Fitting a helical minibinder to a flatworm TED_complement domain-containing protein

The site posed a problem of mixed chemistry. Its helices offered leucine, alanine and aromatic side chains, while a nearby loop and helix end presented acidic groups and exposed backbone. A binder had to cover nonpolar surface without leaving polar groups short of partners. The target was a TED_complement domain-containing protein from Platyhelminthes, possibly just one domain of it, and the binder was a helical protein of 91 residues.

Target sequence: MGALSNLLYAMGNLEFSDSQRQASLALEYLCRTYPLVDEVVSESMGPVLHEEFIKNPDSHYLQMTPLQADILVSNKVNYTGGGWFTCFHQ

Starting binder: SKYIKLELEIIKIDIKVYIKFVKELPNLDDPERKKRMLENQKNILDDYIEFIDFVIKKGKFVKLAKKVKKKLKKLLKKVKKELKKVEKELQ

Computed backbone of the complex, before any changes:
Amino acid sequence: MGALSNLLYAMGNLEFSDSQRQASLALEYLCRTYPLVDEVVSESMGPVLHEEFIKNPDSHYLQMTPLQADILVSNKVNYTGGGWFTCFHQ
Amino acid sequence: SKYIKLELEIIKIDIKVYIKFVKELPNLDDPERKKRMLENQKNILDDYIEFIDFVIKKGKFVKLAKKVKKKLKKLLKKVKKELKKVEKELQ
């Protein structure tokens, strides 16, 4: 899930609102399509932010608080957390 | 593994996000911040390509992997071009 961590970071990157919007829409689509992704995203951002962004994925990012952004940009998931590390080291 | 196809699909979606990111970069006034952000973007794309080369070597999802790699290479060329511009501005 290394690529998923990078989407979370992009959603919280307040300086890049178009990228932020695309990340929000992407994450909402992935959460609806893959229950595993929905579970990981909810765990990573917490249930309050998860519910708020899913409800309004095309607008919530415009009113995202600095605390919410910090949760997203400081997520510690890297390639090792997304299964990439395991595949690479086989 | 069970996550390989999912990771390829997520990387494919990430590319759309990064296209917007690269388009927004000129809005930054700070060349040193631009350089760091472009270097980070380059590292991410290089890592995705390395993962995809591994997937192709394993023979799993080769058609999808090659398609995603082609898109990544196009974006990487743009990122490298922008990085060179910023490096000249700093020197």

All structures and all changes in binding described here were predicted by computation, and none was checked by experiment. Each step made substitutions in the reference, meaning the best binder up to that point.

1. D14M, F21L and I44T on the target: probably a wash. In the binder's first helix, M14 kept the aspartate's contacts with target A3 and L7 and added N6, while L21 still met target F16 and also reached S19. Position 44, in the second helix, only grazed target N6 with either side chain. The starting design remained the reference.

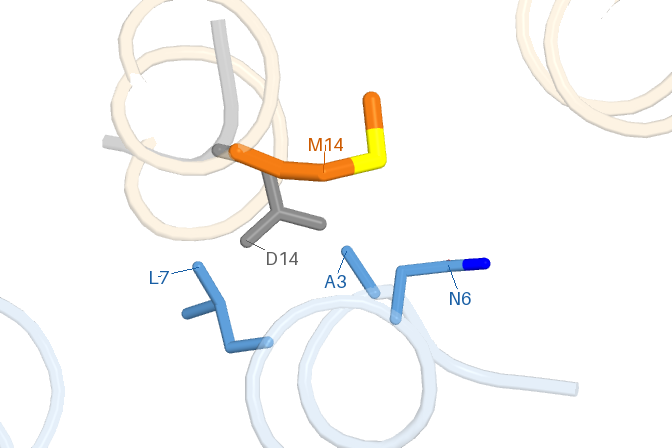
D14M beside target A3, N6 and L7, with the old side chain in gray, the new one in orange and target residues in blue. These views use one predicted model apiece and draw its polar contacts as dashes; the text counts only contacts that most of the models share.

2. I10F and V55A in the binder: likely a poorer binder than the reference. I10 had rested against target A3, L4 and L30. The phenylalanine left A3 and reached Y34, V37 and Y79, while the binder's Y3 and L6 lost their contacts with target L36 and V37, respectively. The larger ring may have displaced its neighbors. Position 55 had no lasting contact in either form.

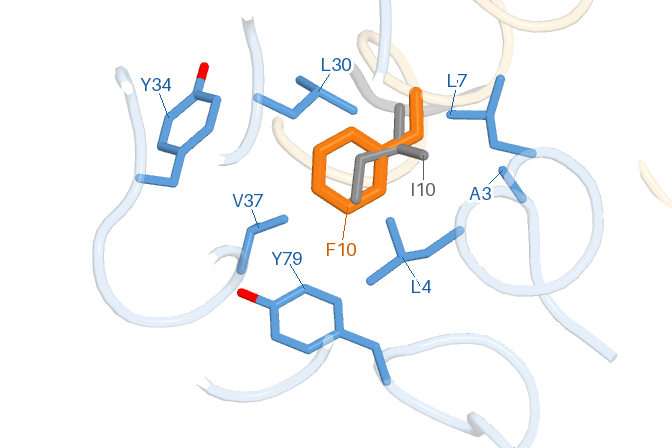
I10F among target A3, L4, L30, Y34, V37 and Y79.

3. As a variant of the reference, Y3H with M37L and Y48F was predicted to be a weaker binder. H3 traded contact with target L36 for a hydrogen bond to Y79, and L37 met target F16 as the methionine had. F48, lacking the tyrosine hydroxyl, lost the hydrogen bond to target N6. The binder's D14 and Y18 formed new bonds to N6, but these apparently did not compensate.

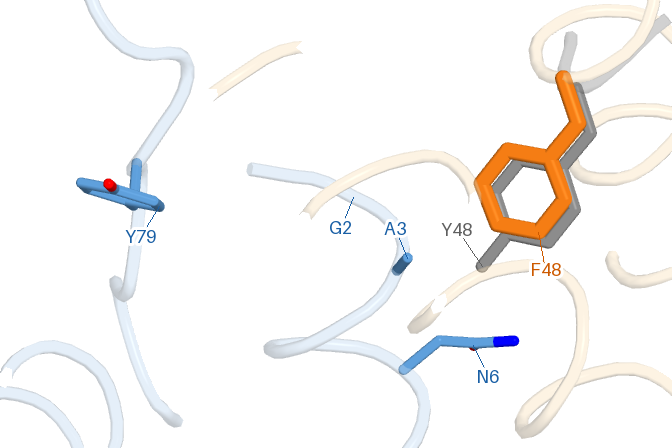
Y48F near target G2, A3, N6 and Y79.

4. Y3M, E9L and M37E together made the binder bind better in the prediction. The flexible, nonpolar M3 kept contact with target L36 and added M1. Position 9 only brushed target Y34 before and after, and E37 gave up the methionine's firmer contact with target F16 to lie loosely near Y9, N13 and F16. These modest changes did not single out a cause. All three were carried into the new reference.

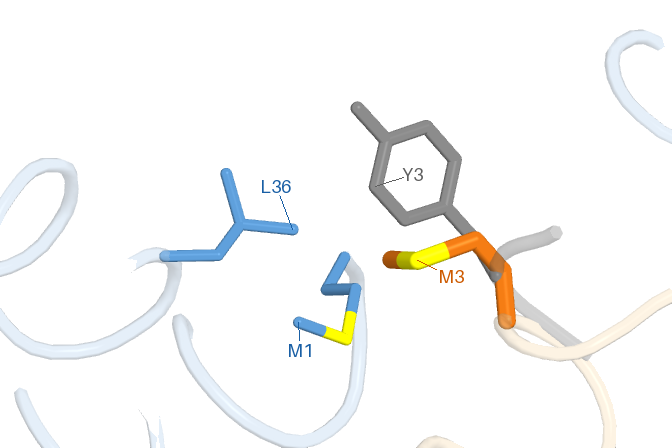
Y3M beside target M1 and L36.

5. E24K, R33Y and E50M on the target: probably a large impairment. The binder's E24 had hydrogen bonded to the backbone of target S17, D18 and S19, despite the like charge on D18. K24 formed a salt bridge with D18 but lost those bonds. Y33 forfeited the arginine's salt bridge with target E15, and M50 lost touch with target F85. A carboxylate can accept hydrogen bonds from the backbone amides at the start of a helix, which lysine cannot do.

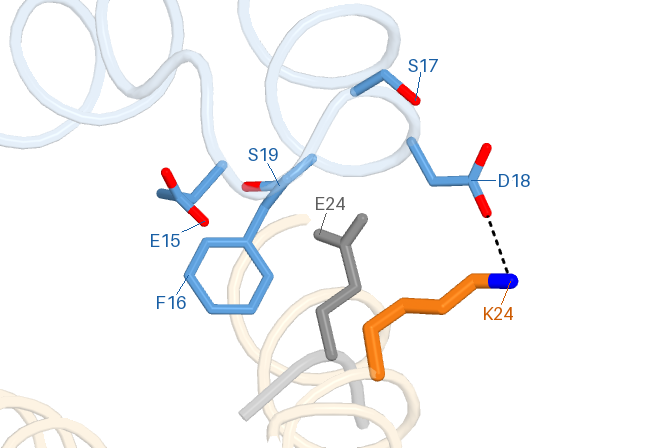
E24K beside the target segment from E15 to S19.

6. L6W and E7L in the binder: likely a far poorer binder than the reference. L6 had lain against target M1 and Y34, and E7 had hydrogen bonded to the backbone of target G2 and A3. The variant could not be placed reliably, so its contacts were unknown. Added bulk at position 6 and the loss of a hydrogen bond acceptor at position 7 were both plausible causes.

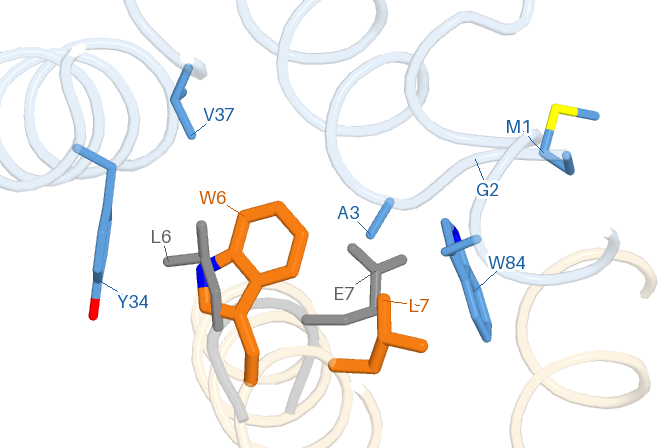
L6W and E7L with target M1, G2, A3, Y34, V37 and W84.

7. The V17T and E24K variant was modelled as a much weaker binder than the reference. V17 had fitted among target L7, S19, Q22 and A23. Threonine, similar in shape but polar, kept S19 and Q22 and lost the nonpolar L7 and A23. K24 again paired with target D18 at the expense of the backbone bonds, suggesting that matching charges was no replacement for them.

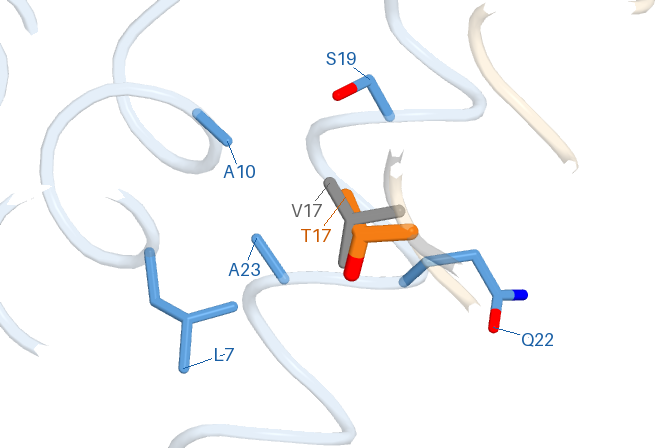
V17T among target L7, A10, S19, Q22 and A23.

8. L6Y, D14E and E50K were expected to make the binder bind worse. Y6 kept target Y34 but lost M1, and the binder's M3 came away from target L36. E14 added target A3 to its contact with L7, though it still held a charge against nonpolar surface. K50 lost target F85. The blame could not be divided among the three.

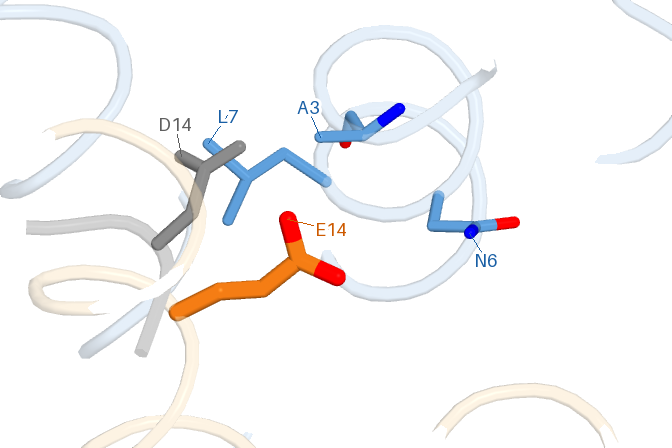
D14E near target A3, N6 and L7.

9. I4T, E24D and L28E on the target: probably a severe impairment. D24 remained close to the like charge of target D18 but lost the backbone hydrogen bonds and the contact with F16. Being one methylene shorter, it presumably could not reach as glutamate did. In the binder's loop, E28 lost the leucine's contacts with target E15 and F16. Position 4 stayed at the fringe of target F88.

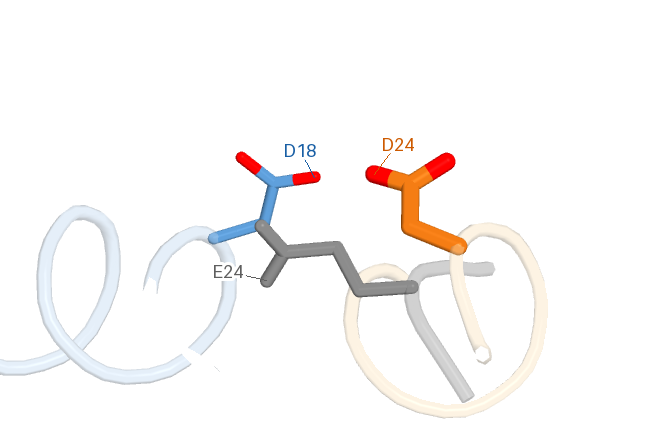
E24D beside target D18, with the old binder laid onto the new pose.

10. I10R, F21M and R33K in the binder: likely a much poorer binder than the reference. No dependable arrangement of the complex emerged. I10 had occupied the nonpolar patch of target A3, L4 and L30, where an arginine would be costly to bury. That was a reasonable suspect, although the binder's contact from F21 to target F16 and its salt bridge from R33 to target E15 were also at stake.

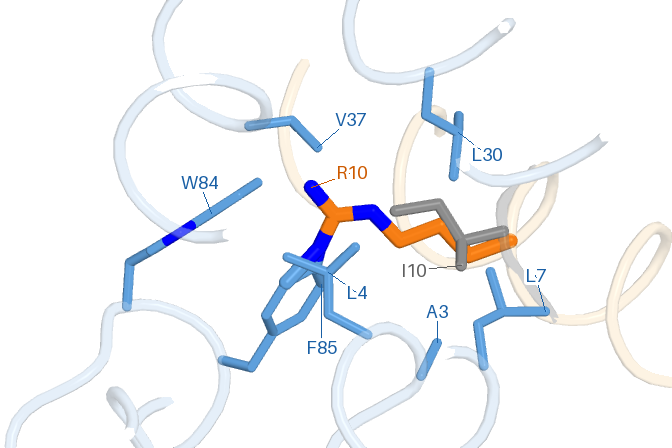
I10R with target A3, L4, L7, L30 and V37.

11. Relative to the reference, the variant with E7S, F21Y and E24Q was computed to be a far weaker binder. The short S7 lost the bonds to the backbone of target G2 and A3 and merely skimmed W84. Y21 preserved the aromatic contact with target F16. Q24 removed the repulsion with target D18, yet no longer bonded to the backbone there. Polar anchors had thus gone from both ends of the binder's first helix.

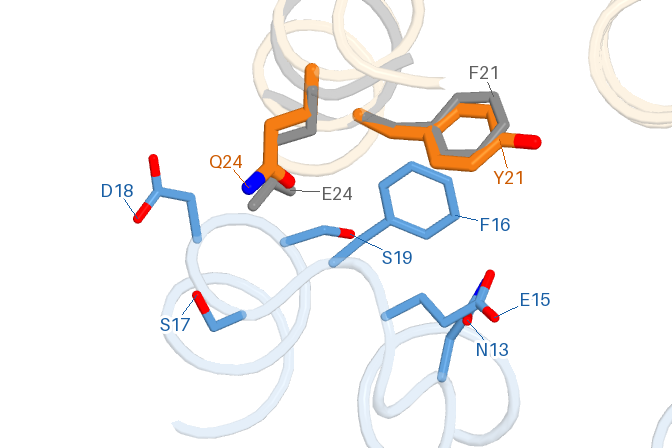
E24Q and F21Y near target N13 and the segment from E15 to S19.

12. V17A and E24Q made the binder bind much worse, according to the model. This time Q24 kept the bonds to the backbone of target S17, D18 and S19 and added another to S17. A17 made a backbone hydrogen bond with target S19 but gave up the valine's packing against L7, S19, Q22 and A23. The lost packing may have been responsible, or a neutral amide may have been a weaker partner for the backbone than a carboxylate.

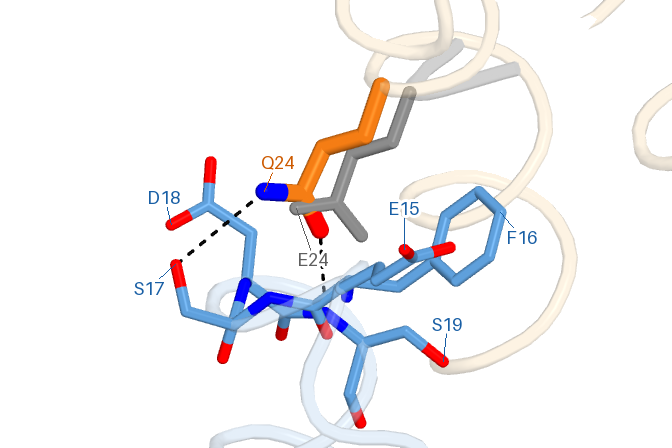
E24Q beside target E15, F16, S17, D18 and S19.

13. I13A and L28V on the target: a probable improvement. Both side chains shrank. A13 only grazed target A26, where the isoleucine had pressed against A26 and L30, and V28 kept target F16 while releasing E15. Elsewhere, the binder's K16 met target Q22 and its E37 gained a hydrogen bond to target Y9. The binder may have settled differently, but neither substitution was tested alone. Both entered the reference.

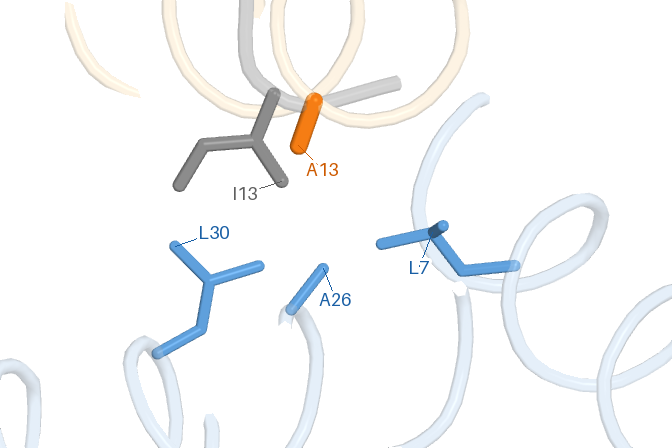
I13A facing target L7, A26 and L30.

14. L6I, F21E and R33S in the binder: likely a poorer binder than the reference. I6 kept target Y34 but lost V37, and E21 put a charge against the ring of target F16. The binder's R33 had been hydrogen bonding to target N13 and the L14 backbone, pairing with E15 and lying against F16. The much shorter serine kept none of this, and the binder's E37 also lost its bond to target Y9.

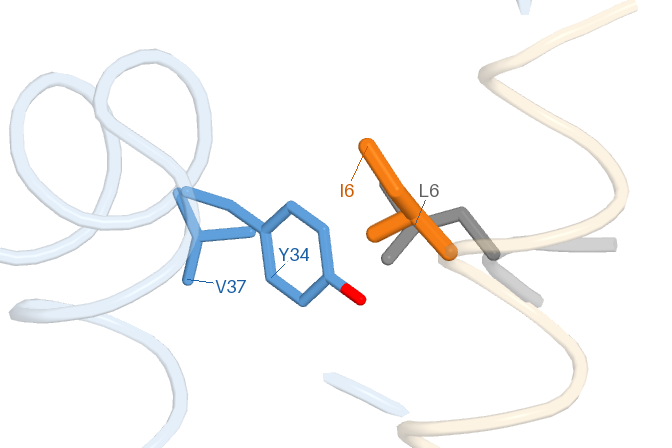
L6I beside target Y34 and V37.

15. As a variant of the reference, E24R with R33K and Y48L was predicted to be a far weaker binder. R24, like lysine before it, gained a salt bridge with target D18 and lost the backbone bonds. K33 kept the salt bridge with target E15 but not the hydrogen bonds to N13 and L14, which suggested that the guanidinium group supplied more than charge. L48 lost the bond to target N6 and scarcely reached A3.

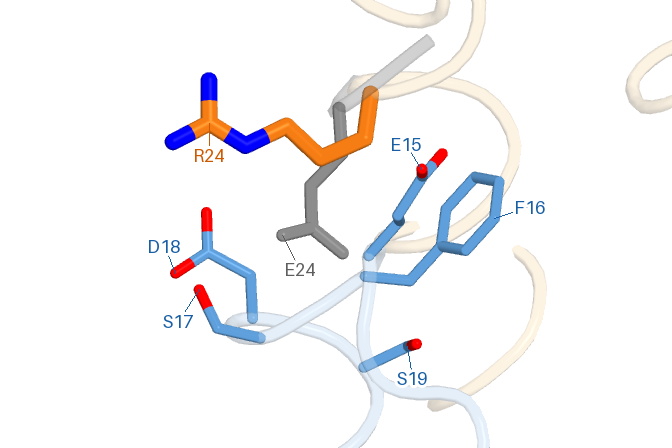
E24R beside the target segment from E15 to S19.

16. L6H and I10V were computed to make the binder bind far worse. V10 kept target A3 and L4 but fell short of L7 and L30. The more polar H6 kept target Y34 and exchanged V37 for L36. Farther off, the binder's R33 and E37 lost hydrogen bonds. Together with the phenylalanine and arginine variants, this suggested that position 10 needed a nonpolar side chain of closely matched size.

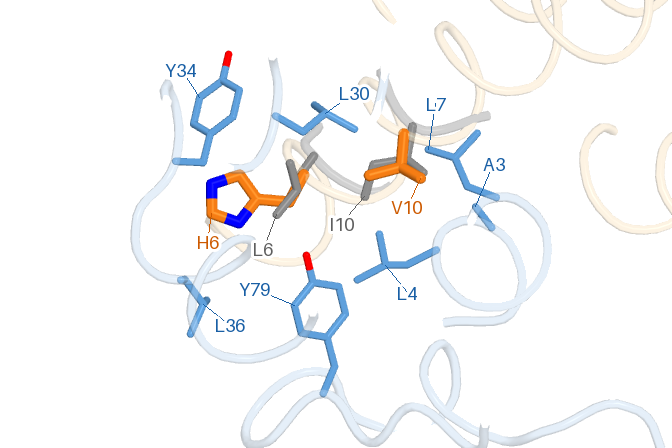
I10V and L6H among target A3, L4, L7, L30, Y34, L36 and Y79.

17. I10R, D14K and L25I on the target: probably a major impairment. As with the earlier R10 variant, the model found no trustworthy placement. I10 and D14 had both touched target L7, so the substitutions would have aimed two long, positive side chains at the same nonpolar area. L25 had only brushed target F16 and seemed a less likely cause.

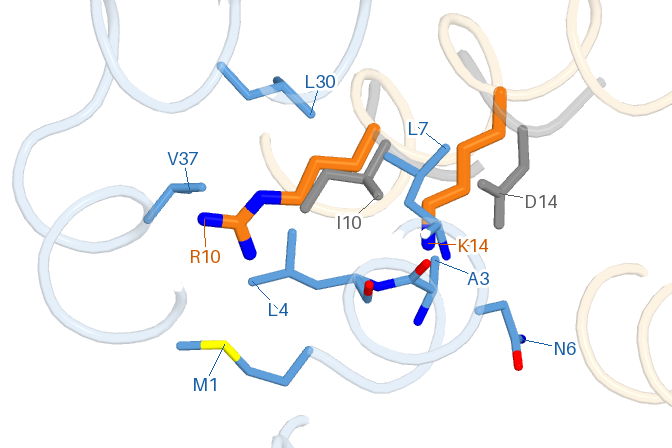
I10R and D14K near target A3, L4, N6, L7 and L30, with the variant laid onto the earlier design's pose.

18. S1T, A13L and F54M in the binder: likely on par with the reference. L13 restored contact with target A26 and L30, M54 lost the phenylalanine's contact with target W84, and position 1 stayed clear of the target. Either the gain and loss cancelled or neither mattered much, so small size at position 13 was not shown to be essential. The reference was unchanged.

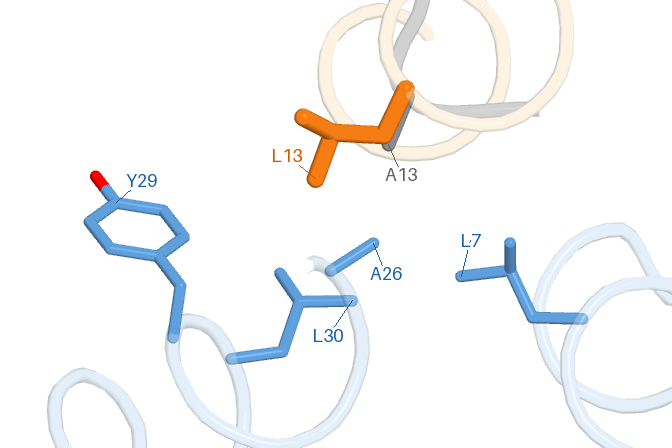
A13L facing target L7, A26, Y29 and L30.

19. The variant with D14M, K20A and K58E was predicted to be a stronger binder than the reference. M14 replaced a charge beside target L7 with a nonpolar chain that also reached N6. A20 kept target D18 but released Q22, and position 58 made no persistent contact either way. Methionine looked chemically apt, but it had also been part of the neutral first step, so the credit stayed with the group. All three were kept.

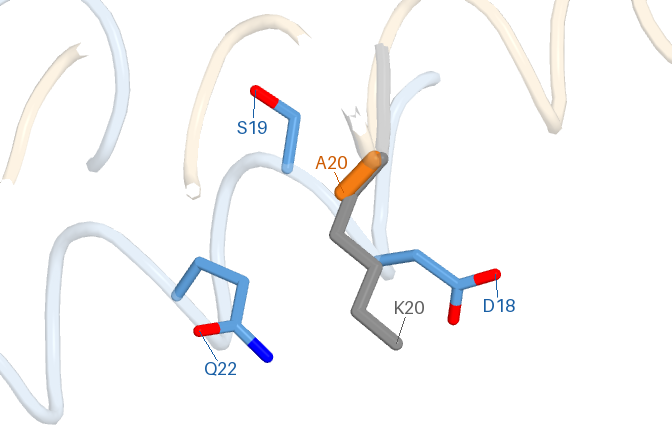
K20A near target D18, S19 and Q22.

The design from step 19 was the best overall. It carried Y3M, E9L, I13A, D14M, K20A, L28V, M37E and K58E, had a confidently modelled interface, and was predicted to bind far better than the starting design.

Final binder: SKMIKLELLIIKAMIKVYIAFVKELPNVDDPERKKRELENQKNILDDYIEFIDFVIKEGKFVKLAKKVKKKLKKLLKKVKKELKKVEKELQ

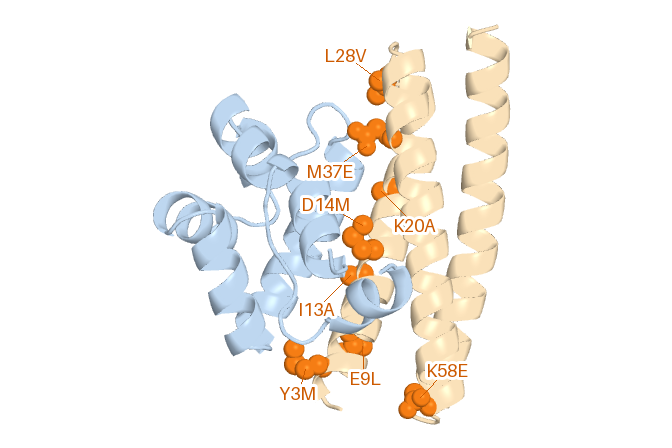
The final complex, with the target in pale blue, the binder in pale orange and the side chains that differ from the start as orange spheres.

Because substitutions always came in groups, the preferences at single positions remained inferences. The predictions favored a nonpolar stripe along the binder's first helix: M3 and L6 toward target L36, Y34 and V37, I10 against target A3, L4, L7 and L30, M14 beside target N6 and L7, and V17 against target Q22 and A23. The binder's F21 and V28 covered target F16, while F51 and F54 on its second helix met target W84, F85 and F88.

Around that stripe, the predictions favored polar side chains with the right reach. These were glutamate at binder position 24 for the backbone of target S17 to S19, glutamate at 7 for the backbone of target A3, arginine at 33 for target N13, L14 and E15, glutamate at 37 for target Y9 and N13, and tyrosine at 48 for target N6.

They disfavored charge or a change of size at binder position 10, aromatic or β-branched replacements at 6, and a smaller or polar residue at 17. Every variant that replaced the binder's E24 was predicted to bind far worse, including those that offered a positive charge to target D18.